User: How can an antibody grip a surface that mixes charged lysines with greasy methionine, proline and valine? That is the problem at this site on a pyridoxamine 5'-phosphate oxidase-like protein.

Target: MQEVLKFLTENPTFYIATVEGNKPRVRPFGFVMEYEGKLWFCTNNQKNVYKQLRENPYFEICTASPDGRWIRLRGKAVFNSTPAAKAKALEVMPSLRKMYSVDDGIFEVFYVEDGEATFCSLTGESKTIKF

Starting Fv: VH: QVQLVQSGAEVKKPGASVKVSCKASGYSSEGTLINWMRQAPGQGLEWMGWIALDDGLTKYADKFQGRVTFTLDTSISTAYMELSRLRSDDTAVYYCARAFTLTFANDYWGQGTLVTVSS VL: DVVMTQSPLSLPVTLGQPASISCRSSQSLLTPRPNTFLHWYLQKPGQSPQLLIYKVSNRFSGVPDRFSGSGSGTDFTLKISRVEAEDVGVYYCMQAQYFPDTFGQGTKLEIK

Here is the predicted structure of the unmutated complex.
Amino acid sequence: MQEVLKFLTENPTFYIATVEGNKPRVRPFGFVMEYEGKLWFCTNNQKNVYKQLRENPYFEICTASPDGRWIRLRGKAVFNSTPAAKAKALEVMPSLRKMYSVDDGIFEVFYVEDGEATFCSLTGESKTIKF
Amino acid sequence: QVQLVQSGAEVKKPGASVKVSCKASGYSSEGTLINWMRQAPGQGLEWMGWIALDDGLTKYADKFQGRVTFTLDTSISTAYMELSRLRSDDTAVYYCARAFTLTFANDYWGQGTLVTVSS
Amino acid sequence: DVVMTQSPLSLPVTLGQPASISCRSSQSLLTPRPNTFLHWYLQKPGQSPQLLIYKVSNRFSGVPDRFSGSGSGTDFTLKISRVEAEDVGVYYCMQAQYFPDTFGQGTKLEIK
Repeated sequence: MQEVLKFLTENPTFYIATVEGNKPRVRPFGFVMEYEGKLWFCTNNQKNVYKQLRENPYFEICTASPDGRWIRLRGKAVFNSTPAAKAKALEVMPSLRKMYSVDDGIFEVFYVEDGEATFCSLTGESKTIKF
Repeated sequence: QVQLVQSGAEVKKPGASVKVSCKASGYSSEGTLINWMRQAPGQGLEWMGWIALDDGLTKYADKFQGRVTFTLDTSISTAYMELSRLRSDDTAVYYCARAFTLTFANDYWGQGTLVTVSS
Repeated sequence: DVVMTQSPLSLPVTLGQPASISCRSSQSLLTPRPNTFLHWYLQKPGQSPQLLIYKVSNRFSGVPDRFSGSGSGTDFTLKISRVEAEDVGVYYCMQAQYFPDTFGQGTKLEIK
């Protein structure tokens, strides 16, 4: 899990794919943290990605580093927007306070369950981590 | 190509309201903000707040909270800033600018709208 | 609010010479994440501001490589290696790390 956190933190524009019915949807995300032994992301309950993950919690994230390596992270989104988890997210990335607060009724956080990450490179070597 | 075109100059009396438009072209709404800034004559830039294009969420600087309202008309790709209860010290050039939530950098700016408040 | 203090406020420069502008924040812009939202703008006479440098050191599209940015924490610098006539105007730093976004007072660059 630490390798996943490191890669996403170092390549902070990463793309999350979700499903709307039987159609793929994708958009950029910029936040990741470790909290209470889990990998967490955030969103806004007014956005389509939130609605899509509530209907079908399975997602995949992809981003690449400048040196031609990339990650594919898949798992199940589990929303658990407790005040403590939201407060931790705002502490980790204070710029989120420009948009959100713990008690705004809008800010949502979720962690990954059944996470599987594959690290890939142009040389064809790959490494898979489960968590 | 991204372009932001603002409405023309306005002259207002104290106590009135003004509504400045900012028409954006060539934009994507996801993760995009329209910031509003102003610049009083001979002074620096002052941030007023932003509106998010994908969900309409707004944030206002404390100084303007209660006097300013940002709105969108997505059918014509236009953002609006309305400032009420105008005072003479609201005389300024008002700018809209695009930013992404990933950087909060204002990469394209409108041409500015001069609002003059005089008795 | 994070106060951004620029130095100098007036910068007369001989054409072809280097220029350097300092920007200091009242609190550190470091966070547990690697992005520092410190940006530089140029407002040429009679024009809207334009983005020069974003996130401390990244030149925006179309900005000549004679412009460079550096710094960390509370201290940031914009450098122009060889000033040209078209570089005249007011330079602003801005932090967008913490609410509310705040600008420095501006540095007026003039050719002497």

Advisor: It must balance nonpolar packing against the cost of pulling charges out of water. All structures and outcomes here are computed predictions, not experimental findings. Numbering is sequential along each chain; binder residues are marked VH or VL, and unmarked residues are the target's.

User: VH Leu102 rests against Thr13 and Pro28, and VL Asp101 forms a salt bridge with Lys98. Is VH L102V + VL D101E an upgrade?

Advisor: No, a large predicted downgrade, so the start remains the incumbent, our best so far. No reliable pose emerges to explain it, and neither replacement can be singled out.

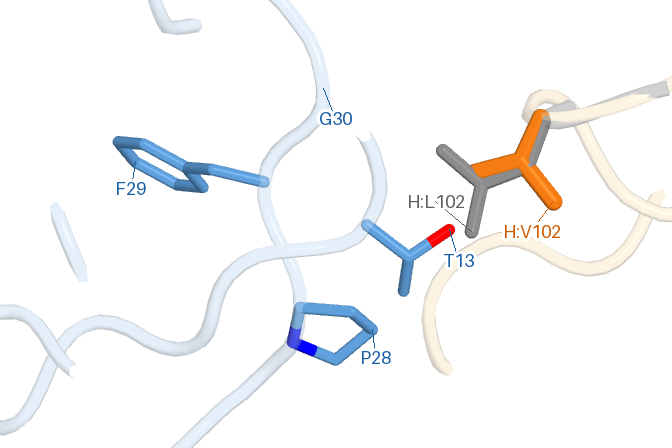
VH L102V near Thr13 and Pro28, with the old side chain gray, the new one orange and target residues blue. Each close-up shows one of several predicted models, with close polar atoms joined by dashes; the discussion ignores those that don't recur across predictions.

User: VL Arg33 hydrogen-bonds to the Val32 backbone and touches Val92. Is binding lower or higher after VL R33K?

Advisor: Lower, in the prediction, and the pose is uncertain. Lysine keeps the charge, so arginine's reach and forked hydrogen-bonding tip probably matter.

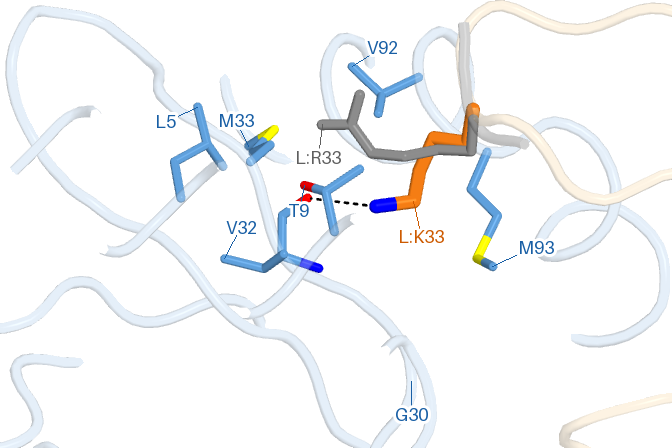
VL R33K near Val32 and Val92.

User: VH Lys59 lies against Lys98 and Met99. Does VH K59D improve on the incumbent?

Advisor: No, a predicted step backward, without a dependable pose. Aspartate's charge might suit Lys98, but it may be too short to preserve the packing.

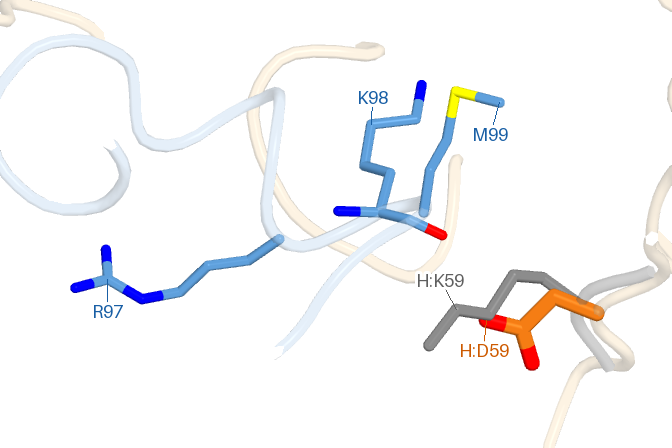
VH K59D beside Lys98 and Met99.

User: VH Asp55 hydrogen-bonds to Asn44 and pairs with the charge on Lys47. Does VH D55Y leave affinity intact?

Advisor: Yes, predicted affinity is about the same, and the incumbent stays. Tyrosine leans on Asn44, Gln46 and Ile106, perhaps offsetting the lost polar contacts.

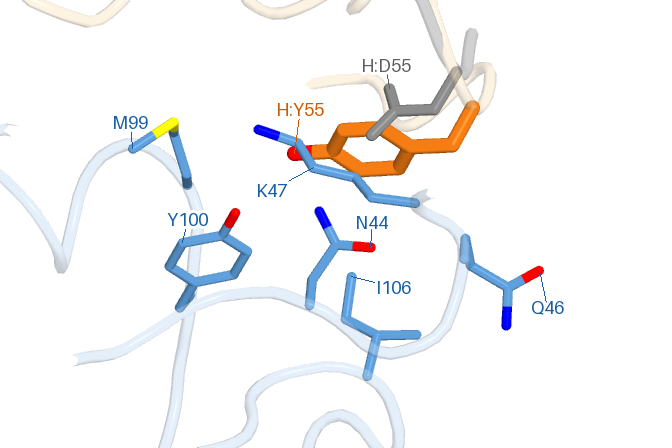
VH D55Y among Asn44, Gln46, Lys47 and Ile106.

User: VL Gln97 only grazes Pro94, Ser95 and Lys98. Changing it along with that same aspartate, is VH D55T + VL Q97M tighter or looser?

Advisor: Tighter, as modelled, and it becomes the incumbent. Threonine gives up the hydrogen bond and salt bridge to rest on Gln46, while methionine stays peripheral. The aspartate seems dispensable, but either replacement could supply the gain.

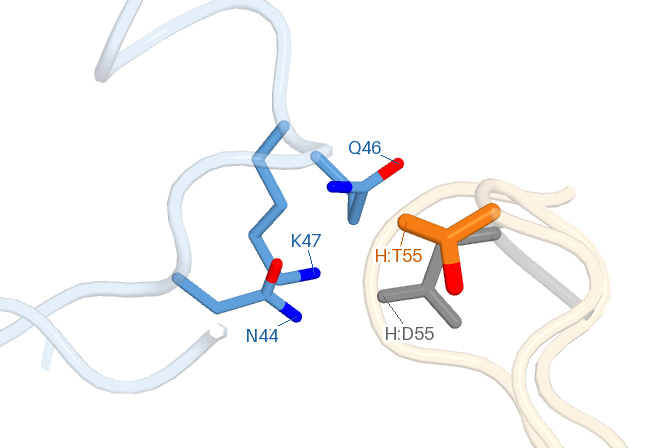
VH D55T beside Asn44, Gln46 and Lys47.

User: VH Leu102 now sits against Pro28. Is VH L102Y an upgrade?

Advisor: No, a predicted downgrade. Tyrosine still meets Pro28, but VL Phe99 loses contact with Lys98. The larger ring may shift the fit.

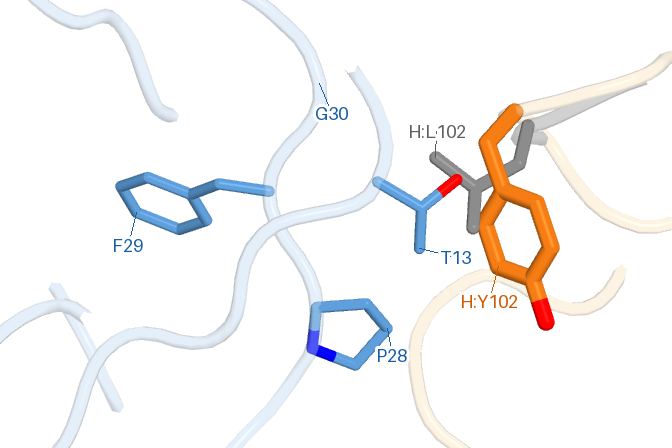
VH L102Y near Pro28 and Phe29.

User: VH Phe104 presses against Lys98 and Met99. Is binding lower or higher after VH F104G?

Advisor: Much lower, by prediction, with no trustworthy pose. Removing the ring probably strips away a nonpolar surface supporting both long side chains.

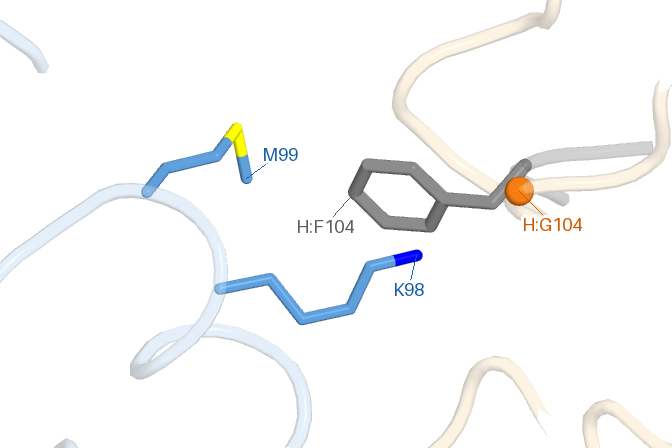
VH F104G beside Lys98 and Met99.

User: VH Thr55 contacts Gln46, while VL Pro32 just brushes Glu91 and Val92. Is VH T55Y + VL P32K an improvement?

Advisor: No, a computed step backward. Tyrosine hydrogen-bonds to Asn44 and touches Gln46 and Lys47, but the new lysine finds no steady partner. VH Asp54 also loses its salt bridge to Lys47, which may outweigh the additions.

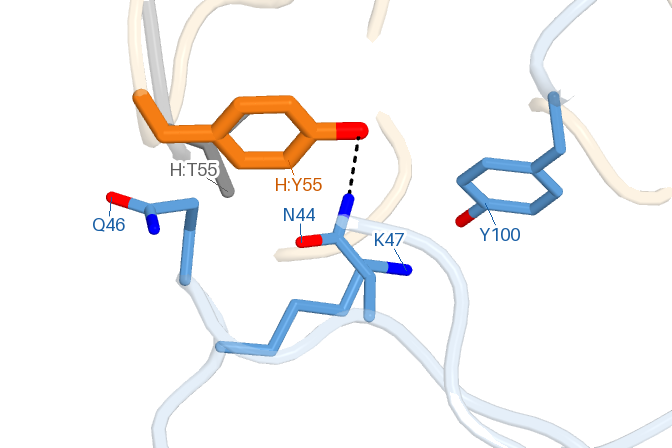
VH T55Y among Asn44, Gln46 and Lys47.

User: VH Leu102 touches Pro28, and VL Met97 skims Pro94, Ser95 and Lys98. Does VH L102V + VL M97D leave affinity intact?

Advisor: No, predicted affinity drops. Valine keeps Pro28, VL Asp97 makes a backbone-to-backbone hydrogen bond with Ser95, and VL Pro32 and VL Pro34 gain packing. These contacts don't explain the loss.

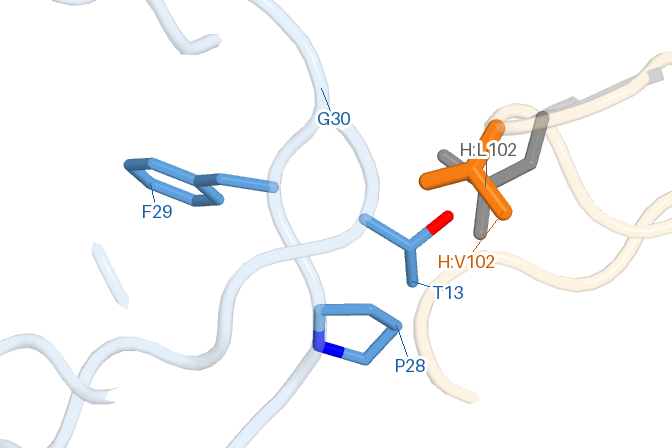
VH L102V near Thr13, Pro28 and Phe29.

User: VL Arg33 now hydrogen-bonds to Thr9 and the Val32 backbone. With the leucine on Pro28 also changed, is VH L102I + VL R33N tighter or looser?

Advisor: Looser, as modelled. Isoleucine keeps Pro28, but asparagine hardly reaches the target, and packing shifts elsewhere. Losing arginine's hydrogen bonds is a plausible cause, though this round doesn't isolate it.

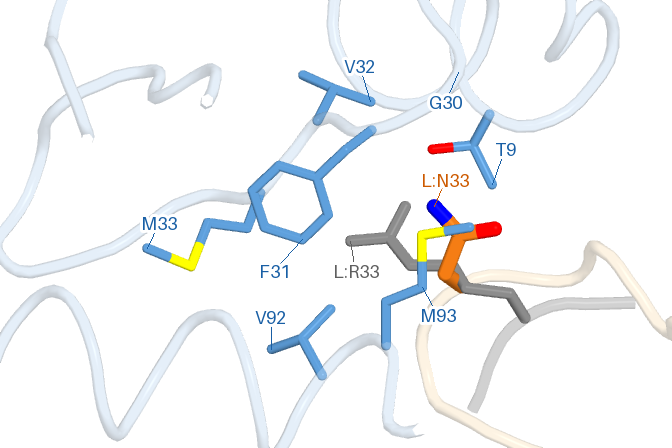
VL R33N near Thr9, Val32 and Val92.

User: Back at VH Phe104, against Lys98 and Met99, is VH F104E an upgrade?

Advisor: No, a predicted downgrade. Glutamate lies along Lys98 and forms a salt bridge with it, but lets go of Met99. The charge pair apparently cannot replace the ring's packing.

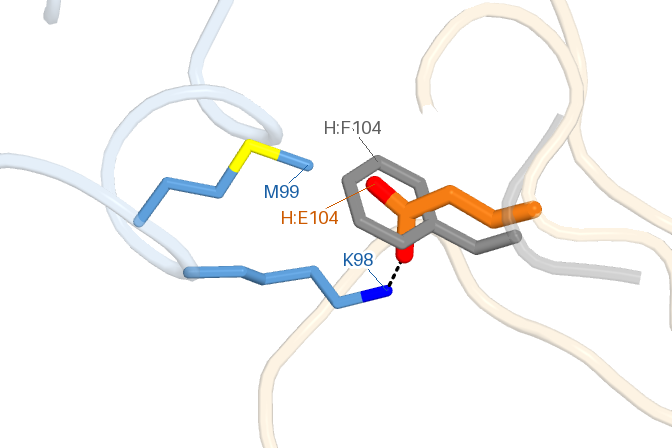
VH F104E beside Lys98 and Met99.

User: VH Thr55 rests on Gln46, and VL Phe99 on Lys98. Is binding lower or higher after VH T55R + VL F99N?

Advisor: Far lower, in the prediction. Arginine hydrogen-bonds to the Gln46 backbone and asparagine to Lys98, while VH Glu30 leaves Arg27. Positive charge near Lys47 may be unwelcome, though either replacement could be responsible.

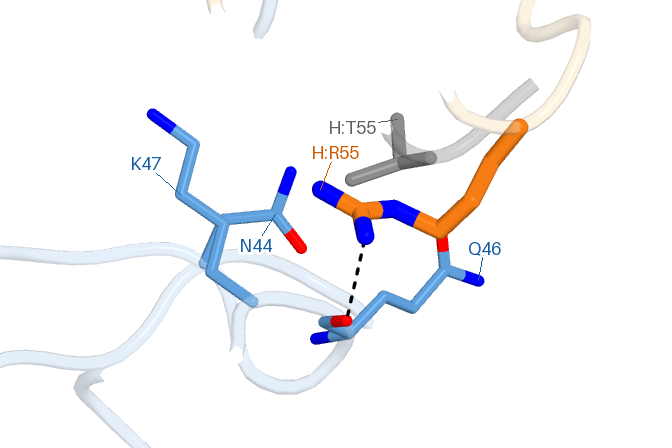
VH T55R beside Gln46 and Lys47.

User: Is VL F99G alone, removing that ring from Lys98, an improvement?

Advisor: Yes, a predicted improvement, and the new incumbent. Glycine makes scant contact with Lys98, so contacts don't explain the gain. Extra backbone freedom may help the loop settle.

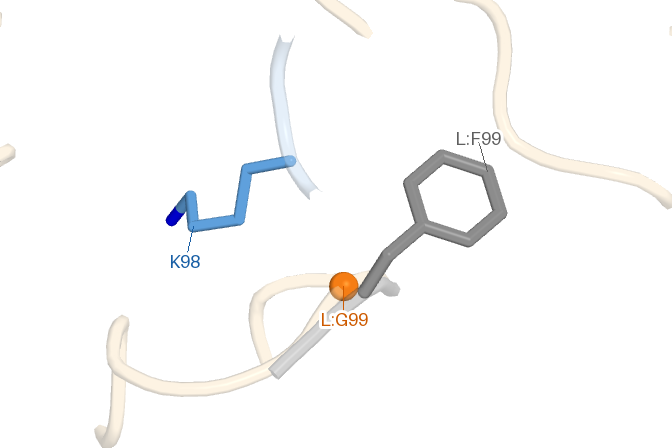
VL F99G beside Lys98.

User: VH Thr101 touches Met99. Does VH T101F leave affinity intact?

Advisor: No, predicted affinity actually increases, making this the incumbent. Phenylalanine keeps the Met99 contact, and VH Phe100 takes over Pro28 from VH Leu102. An aromatic face probably suits methionine's greasy, polarizable side chain better.

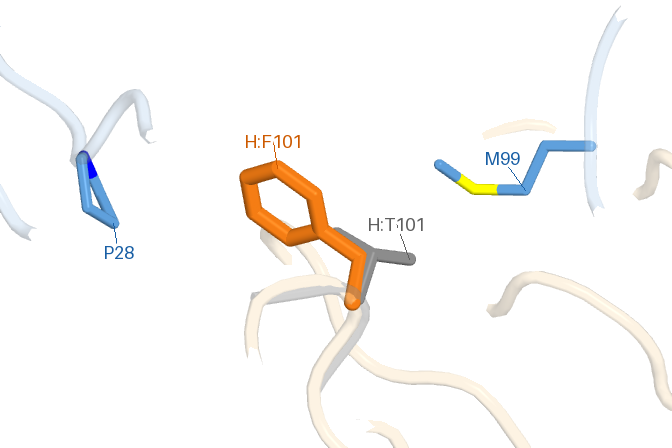
VH T101F with Pro28 and Met99.

User: VH Asp54 has its salt bridge to Lys47, and VH Phe104 meets Lys98 and Met99. Is VH D54Y + VH F104Y tighter or looser?

Advisor: Far looser, as computed. VH Tyr54 finds no stable contact, VH Tyr104 holds only Lys98, and VH Glu30 loses its own bridge to Lys47. Lost charge pairing and lost Met99 packing may both contribute.

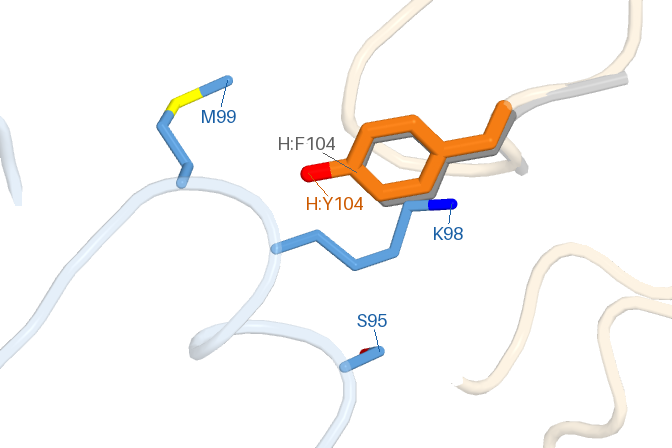
VH F104Y near Ser95, Lys98 and Met99.

User: The backbone of VL Ala96 hydrogen-bonds to Lys98. Is VL A96D an upgrade?

Advisor: No, a large predicted downgrade. A salt bridge to Lys98 replaces that bond. With VL Asp101 already pairing with this lysine, another carboxylate may cost more in dehydration and repulsion than it returns.

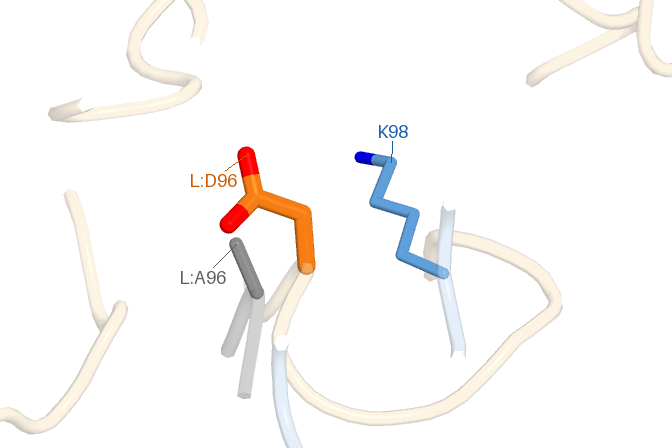
VL A96D beside Lys98.

User: Which design comes out best overall?

Advisor: The one carrying VH D55T + VH T101F + VL Q97M + VL F99G. It is predicted to bind far better than the start, with a confidently modelled interface.

Final Fv: VH: QVQLVQSGAEVKKPGASVKVSCKASGYSSEGTLINWMRQAPGQGLEWMGWIALDTGLTKYADKFQGRVTFTLDTSISTAYMELSRLRSDDTAVYYCARAFFLTFANDYWGQGTLVTVSS VL: DVVMTQSPLSLPVTLGQPASISCRSSQSLLTPRPNTFLHWYLQKPGQSPQLLIYKVSNRFSGVPDRFSGSGSGTDFTLKISRVEAEDVGVYYCMQAMYGPDTFGQGTKLEIK

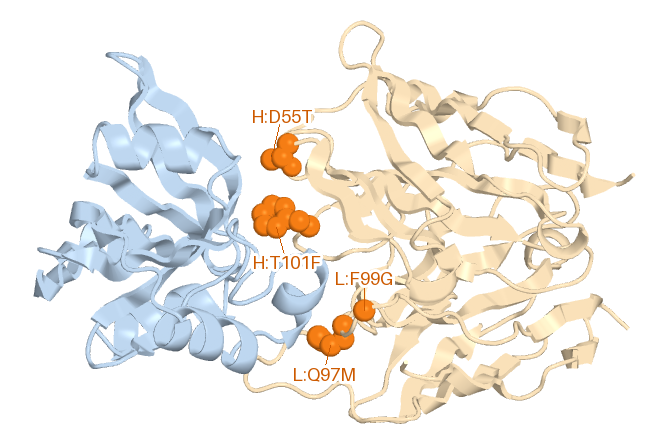
The final complex, target pale blue and binder pale orange, with side chains that differ from the start as orange spheres.

User: What does this target want from a binder?

Advisor: The predictions favor aromatic packing around Met99, from VH Trp50, VH Phe101 and VH Phe104, alongside the long chain of VH Lys59. Lys98 is held by VH Phe104, VL Asp101 and the backbone of a small VL Ala96, while Lys47 pairs with the acids VH Asp54 and VH Glu30.

They also favor arginine at VL 33 to reach the Val32 backbone, leucine at VH 102 and glycine at VL 99. Threonine at VH 55 and methionine at VL 97 are supported only as a pair. They disfavor acids at VH 59, VH 104 or VL 96: near Lys98, an opposite charge is not expected to repay lost packing or a lost backbone hydrogen bond.